The target is a bacterial antibiotic biosynthesis monooxygenase. The site in question spans helices, strands and loops, and mixes hydrophobic with polar side chains.

Target sequence: MNAHKVIIAGWFTVDPSKRDEVVKAHEDLVKRARQTPGCLDLAITADPVDPARINNFEFWQSEEDLQSFRAVANPPKQITPMLRVEMLKHEIDKSGPPF

The binder is a nanobody (VHH) that starts as: QVQLVESGGGLVQPGGSLRLSCAASGFTFSDYDMNWVRQPPGKGLEWVSAIDESGSKKYYADSVEGRFTIIRDNDKKMVYLQMTSLKTEDTAVYYCARVVEVEFAYFNNYVEPEGQGTQVTVSS

Predicted starting complex, target first:
Amino acid sequence: MNAHKVIIAGWFTVDPSKRDEVVKAHEDLVKRARQTPGCLDLAITADPVDPARINNFEFWQSEEDLQSFRAVANPPKQITPMLRVEMLKHEIDKSGPPF
Amino acid sequence: QVQLVESGGGLVQPGGSLRLSCAASGFTFSDYDMNWVRQPPGKGLEWVSAIDESGSKKYYADSVEGRFTIIRDNDKKMVYLQMTSLKTEDTAVYYCARVVEVEFAYFNNYVEPEGQGTQVTVSS
Repeated sequence: MNAHKVIIAGWFTVDPSKRDEVVKAHEDLVKRARQTPGCLDLAITADPVDPARINNFEFWQSEEDLQSFRAVANPPKQITPMLRVEMLKHEIDKSGPPF
Repeated sequence: QVQLVESGGGLVQPGGSLRLSCAASGFTFSDYDMNWVRQPPGKGLEWVSAIDESGSKKYYADSVEGRFTIIRDNDKKMVYLQMTSLKTEDTAVYYCARVVEVEFAYFNNYVEPEGQGTQVTVSS
């Protein structure tokens, strides 16, 4: 049983006048994800510098756990679309305390 | 195959009006929300407006609200953008687009231009 952990990390942009509404609309999804088995952490947050930018961070015990949540995530419909997306999946060889 | 063909752009003075058209083919048009996006000179894409499948819900960027109107005709498979009170900052290539779902994320509205766009230039 090989469970290497997965991080999904990056950002996307939306219309800056709608950015905070988009972040707020995902509050329930973030709460549900954090209570899902195999989710080590998940954050969808407004960028403090770029008013159009939303940051995404996900940390999963395994690829299987990630895919299981995505199948039932039921994200909110957003009318203002993503215009730029820069997102990467990282497979984690090692994780531990930063100090 | 999906095609979106924009037209109706041109050169206008500040305060002028234009109506942009988008002809759609190759997909079930009435099943999709439709969007206008624009690309100003030397900048990335900006979202302008959206209209839902039925045409009953319309949405606008703050910068254009009150000046632009999005309209769709599902029988003719057309989307329009009626622009009034044009400003120099409205200068851009305008594209219509439908939504693309993003498989890696919890965000289901990603738009990317599929056509050549139509140039709008607002200059005195």

All structures and changes in binding described here come from computer prediction, not from experiment. Each trial makes one substitution in the template, meaning the best design so far. Residues are numbered sequentially along each chain, not by an antibody scheme.

## Trial 1: Y110L

Problem. The starting nanobody has no reliable placement on the target, so its Y110 has no assignable contacts. What does Y110L do?

Solution. The variant is predicted to bind far more tightly and becomes the template. L110 rests against target M82 and L83. A smaller, purely hydrophobic side chain probably fits this nonpolar patch better than tyrosine.

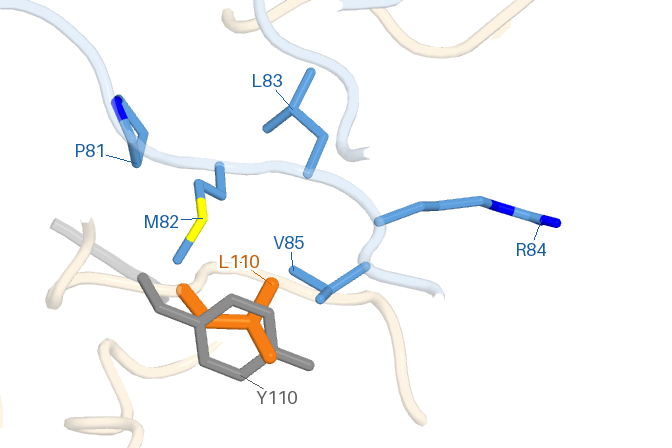
Y110L beside target P81 to V85, with the old side chain gray, the new one orange and target residues blue. The close-ups each come from a single predicted structure, whose polar contacts are dashed; some don't hold up in repeat predictions, and the text doesn't count them.

## Trial 2: V111A

Problem. Binder V111 lies against target P81 and shares a backbone hydrogen bond with M82. How does V111A fare?

Solution. The calculation strongly favors it, and it is carried forward. A111 keeps the same contacts, while binder V37 now meets target L83 and binder E112 meets L83 and R84. Trimming the branched side chain may let the surrounding surfaces settle closer together.

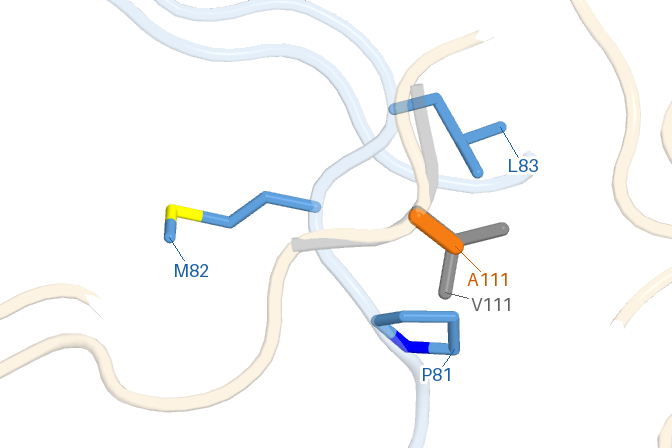
V111A with target P81, M82 and L83.

## Trial 3: P113E

Problem. Binder P113 only grazes target L83 and R84. What follows from P113E?

Solution. This is a far poorer predicted binder, and the template stands. The nanobody can no longer be placed with confidence. Proline's rigid backbone may hold the preceding residues in position, which would matter more than its own faint contacts.

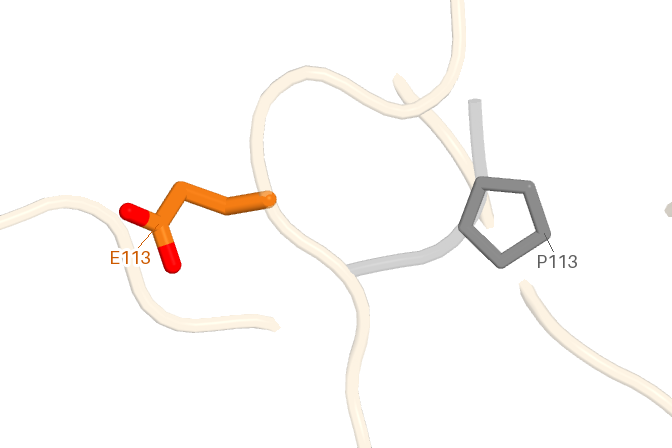
P113E, with the previous binder superimposed on the new pose.

## Trial 4: N108Q

Problem. Binder N108 has a backbone-mediated hydrogen bond to target Q78. What is the effect of the longer amide in N108Q?

Solution. Predicted binding is essentially unchanged, and the template keeps N108. Q108 merely brushes Q78, without the hydrogen bond, suggesting that this particular bond contributes little.

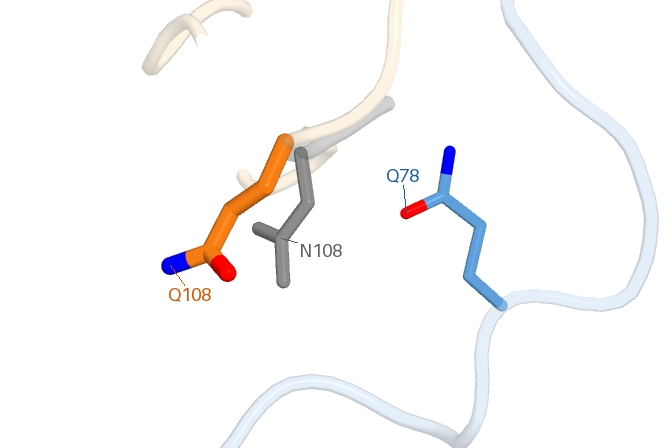
N108Q with target Q78.

## Trial 5: A105F

Problem. Binder A105 sits against R70 on a target helix. How does A105F compare?

Solution. It is strongly disfavored by the calculation and is dropped. F105 still touches R70, but the pose shifts and binder V37 leaves target L83. Making room for the ring seems to cost packing elsewhere.

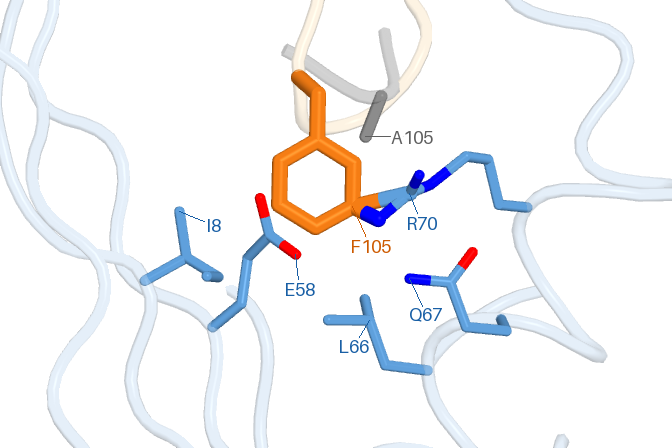
A105F with target I8, E58, L66, Q67 and R70.

## Trial 6: N35L

Problem. Binder N35, on the body of the nanobody, makes only glancing contact with target P81. What does N35L do?

Solution. The variant is predicted to bind far more weakly, so N35 stays. L35 and binder N109 both gain packing against P81, but binder W47 loses P81 and binder L110 loses target L83. The new local contact apparently disturbs the fit around it.

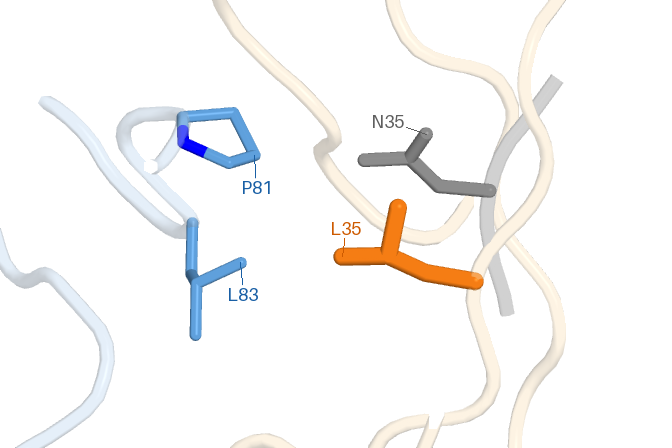
N35L with target P81 and L83.

## Trial 7: N109S

Problem. Binder N109 has a backbone-mediated hydrogen bond to target Q78 and pairs its backbone with that of M82. How does N109S fare?

Solution. It is a poorer predicted binder and is not kept. S109 retains these bonds and adds packing against Q78 and P81, while binder W47 comes away from P81. That loss may outweigh the gains, though the contacts do not settle the matter.

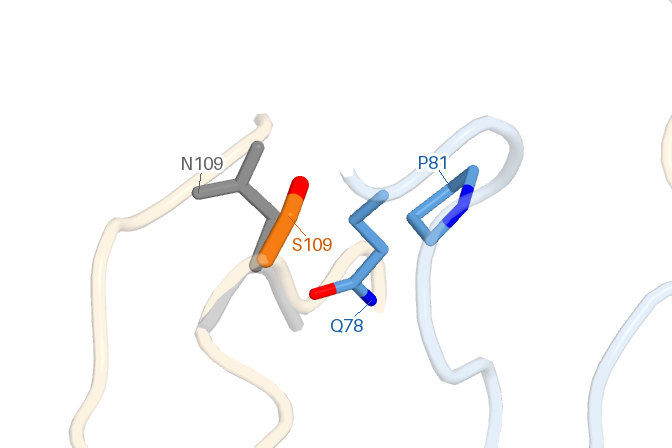
N109S with target Q78 and P81.

## Trial 8: N35Y

Problem. Binder N35 just reaches target P81. What happens with the polar aromatic ring of N35Y?

Solution. The substitution is predicted to be very damaging and is discarded. Y35 presses on P81, and binder V37 loses target L83. As with leucine, extra bulk here may prop the neighboring surfaces apart.

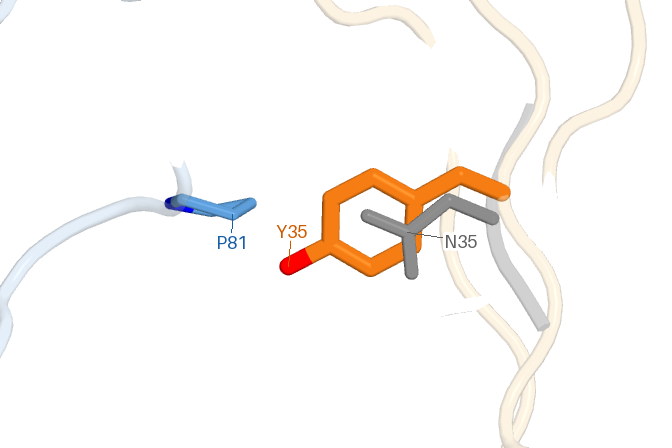
N35Y with target P81.

## Trial 9: F107N

Problem. Binder F107 nestles among target F12, H26, I44 and M82. What comes of F107N?

Solution. The change is predicted to be tolerated, with no clear gain, so the template retains F107. N107 holds on to F12 and H26 but not I44 or M82, and binder A105 picks up M82. That compensation may be why the ring appears dispensable.

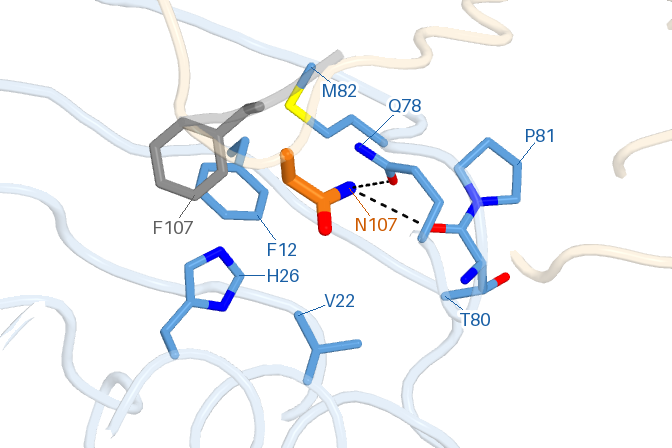
F107N with target residues including F12, V22, H26 and M82.

## Trial 10: Y106I

Problem. Binder Y106 contacts target L29, L42, E58, F69 and A73, and hydrogen bonds to E58. How does Y106I compare?

Solution. The calculation disfavors it, and Y106 remains. I106 touches target L29, I44 and N56, with a backbone-mediated hydrogen bond to H26. The E58 bond is gone, as is the bond from binder N108 to target Q78. Tyrosine likely suits this pocket by offering both a ring for its hydrophobic walls and a hydroxyl for the carboxylate.

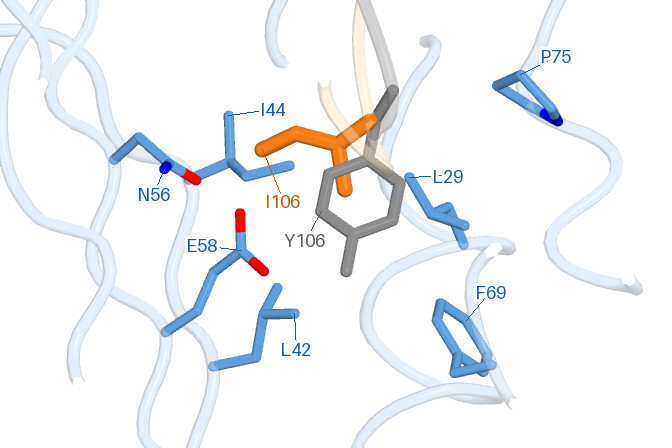
Y106I with target residues including L29, I44, N56, E58 and F69.

## Trial 11: A105Q

Problem. The small binder residue A105 adjoins target R70. What does the flexible, polar side chain of A105Q bring?

Solution. The variant is predicted to bind more weakly and is set aside. Q105 contacts target M87 instead, and binder E112 loses its salt bridge with target R84. Together with A105F, this suggests that larger residues here unsettle other parts of the interface.

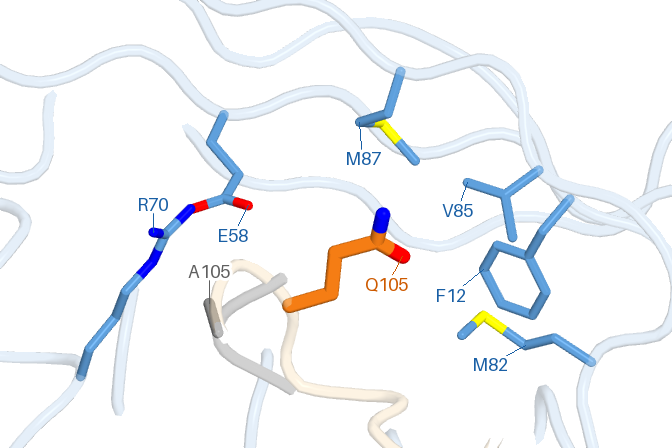
A105Q with target residues including F12, R70, V85 and M87.

## Trial 12: N35F

Problem. Binder N35 skims target P81. What is the result of N35F?

Solution. It is a much poorer predicted binder, leaving the template unchanged. F35 and binder N109 gain packing against P81, but binder V37 and L110 both lose target L83, and binder W47 loses its backbone-mediated hydrogen bond to target D15. Leucine, tyrosine and phenylalanine all gain P81 at some expense to L83, which points to limited room.

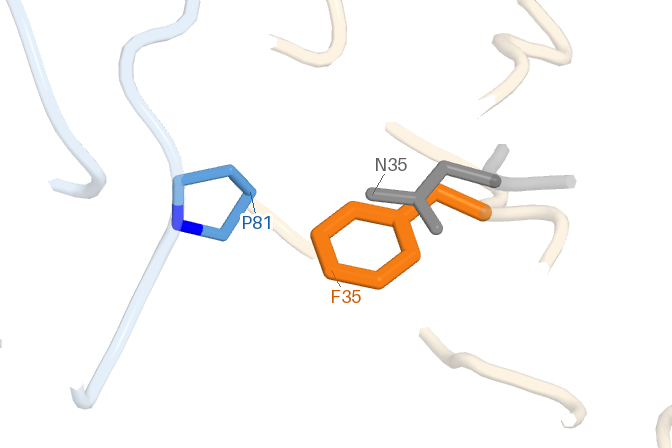
N35F with target P81.

## Trial 13: E112D

Problem. Binder E112 lies along target L83 and R84 and forms a salt bridge with R84. How does E112D fare?

Solution. The calculation heavily disfavors it, so E112 is retained. No dependable pose emerges. Aspartate has the same charge but is one methylene shorter, so the reach of glutamate probably matters for both the salt bridge and the packing.

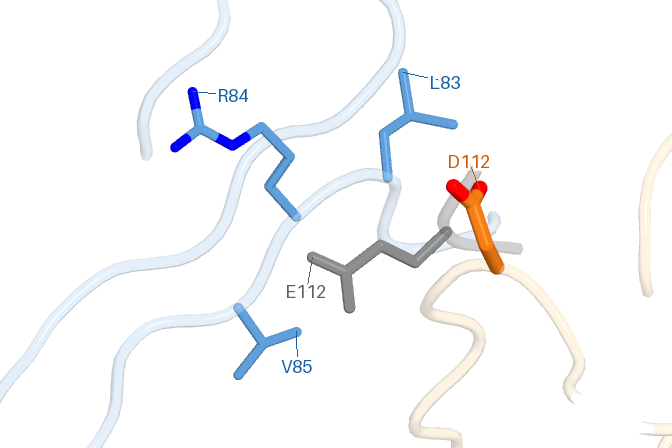
E112D with target L83, R84 and V85.

## Trial 14: F104Y

Problem. Binder F104 rests on V85 in a target strand. What does the added hydroxyl of F104Y do?

Solution. It is predicted to be advantageous, and this variant becomes the template. Y104 rests on V85 as before, so the contacts do not explain the gain. The hydroxyl may simply suit a partly exposed position.

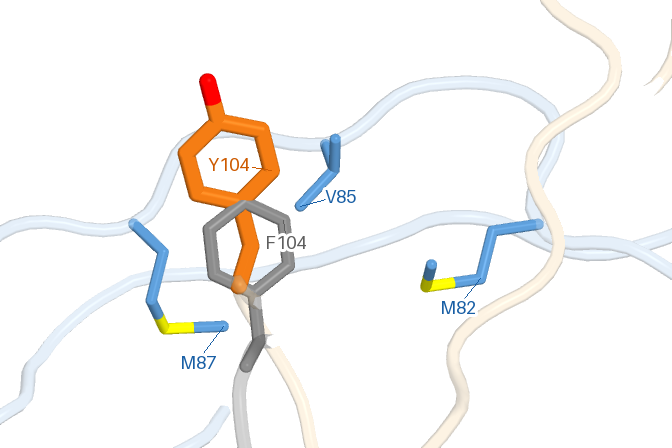
F104Y with target M82, V85 and M87.

## Trial 15: Y106P

Problem. In the new template, binder Y106 contacts target L29, E58, F69, R70 and A73, still hydrogen bonding to E58. What follows from Y106P?

Solution. The variant is predicted to bind much more weakly and is not adopted. P106 touches target I44 and has a backbone-mediated hydrogen bond to H26. Binder Y104 loses target V85, and binder A105 loses its contact with target F12 and its hydrogen bond to R70. Like isoleucine, proline lacks the aromatic ring and hydroxyl, and it may also distort the loop.

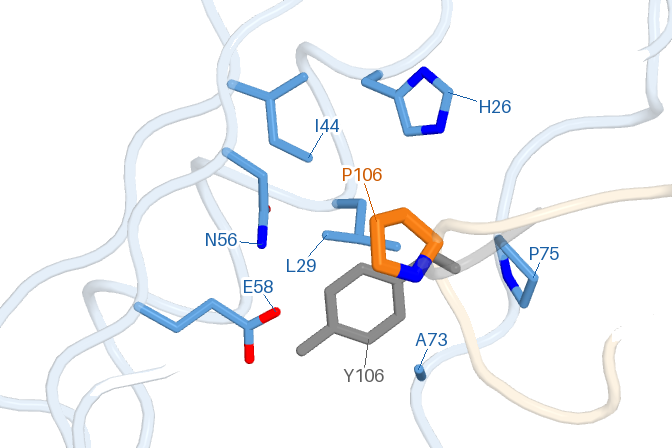
Y106P with target residues including H26, L29, I44 and E58.

## Trial 16: A111G

Problem. Binder A111 touches target P81, and its backbone hydrogen bonds to that of M82. What does A111G do?

Solution. This substitution is predicted to be severely damaging, and A111 stays. The complex has no trustworthy pose. Glycine removes the methyl group and loosens the backbone, which plausibly undermines both the packing and the pairing.

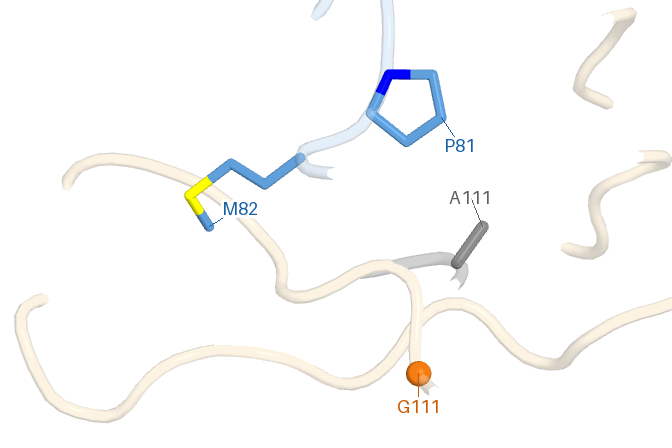
A111G with target P81 and M82.

## Trial 17: A111W

Problem. With binder A111 against target P81 and paired with the M82 backbone, how does A111W compare?

Solution. It is a far poorer predicted binder and is not kept. The nanobody again lacks a reliable placement. An indole is probably too large where the backbones approach so closely, consistent with the preference for alanine over valine.

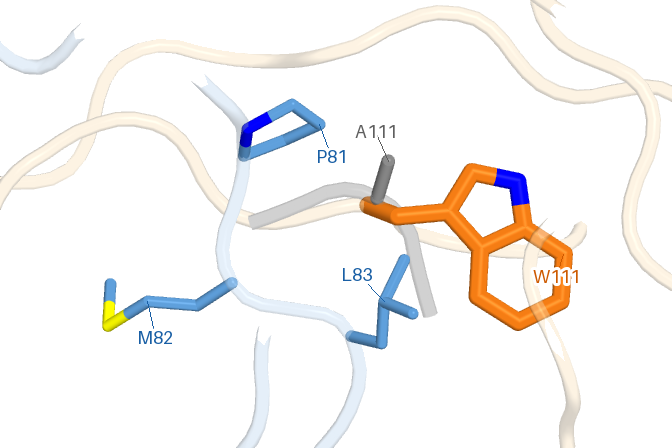
A111W with target P81, M82 and L83.

## What the target wants

The best design carries Y110L, V111A and F104Y. It has a confidently modelled interface and is predicted to bind far more tightly than the starting nanobody.

Final sequence: QVQLVESGGGLVQPGGSLRLSCAASGFTFSDYDMNWVRQPPGKGLEWVSAIDESGSKKYYADSVEGRFTIIRDNDKKMVYLQMTSLKTEDTAVYYCARVVEVEYAYFNNLAEPEGQGTQVTVSS

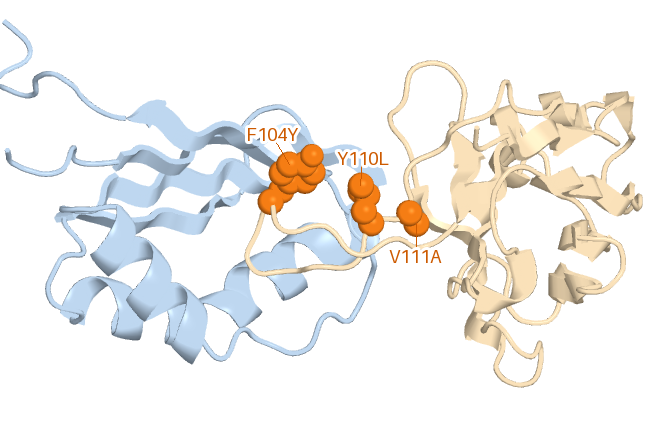
The final complex, with the target pale blue, the binder pale orange and the side chains from F104Y, Y110L and V111A as orange spheres.

The predictions favor a close fit along target P81 to V85. Binder N109 and A111 pair with the backbone of target M82, and leucine at binder position 110 covers target M82 to V85. Position 111 does best with alanine, ahead of both smaller and larger residues. Position 112 calls for an acid long enough to reach target R84, and proline is preferred to glutamate at 113. From the nanobody body, V37 and L45 meet target L83, while W47 meets target D15 and P81.

The other apparent anchor is binder Y106, whose ring lies among target L29, F69 and A73 and which hydrogen bonds to target E58. Beside it, the calculation favors tyrosine at binder position 104 and a small side chain at 105, while 107 and 108 tolerate the polar replacements tried.

The predictions argue against adding bulk at binder positions 35, 105 or 111, shortening 109 or 112, placing glycine at 111, or giving up Y106. A new local contact is generally disfavored when it comes at the cost of existing packing on target P81 or L83.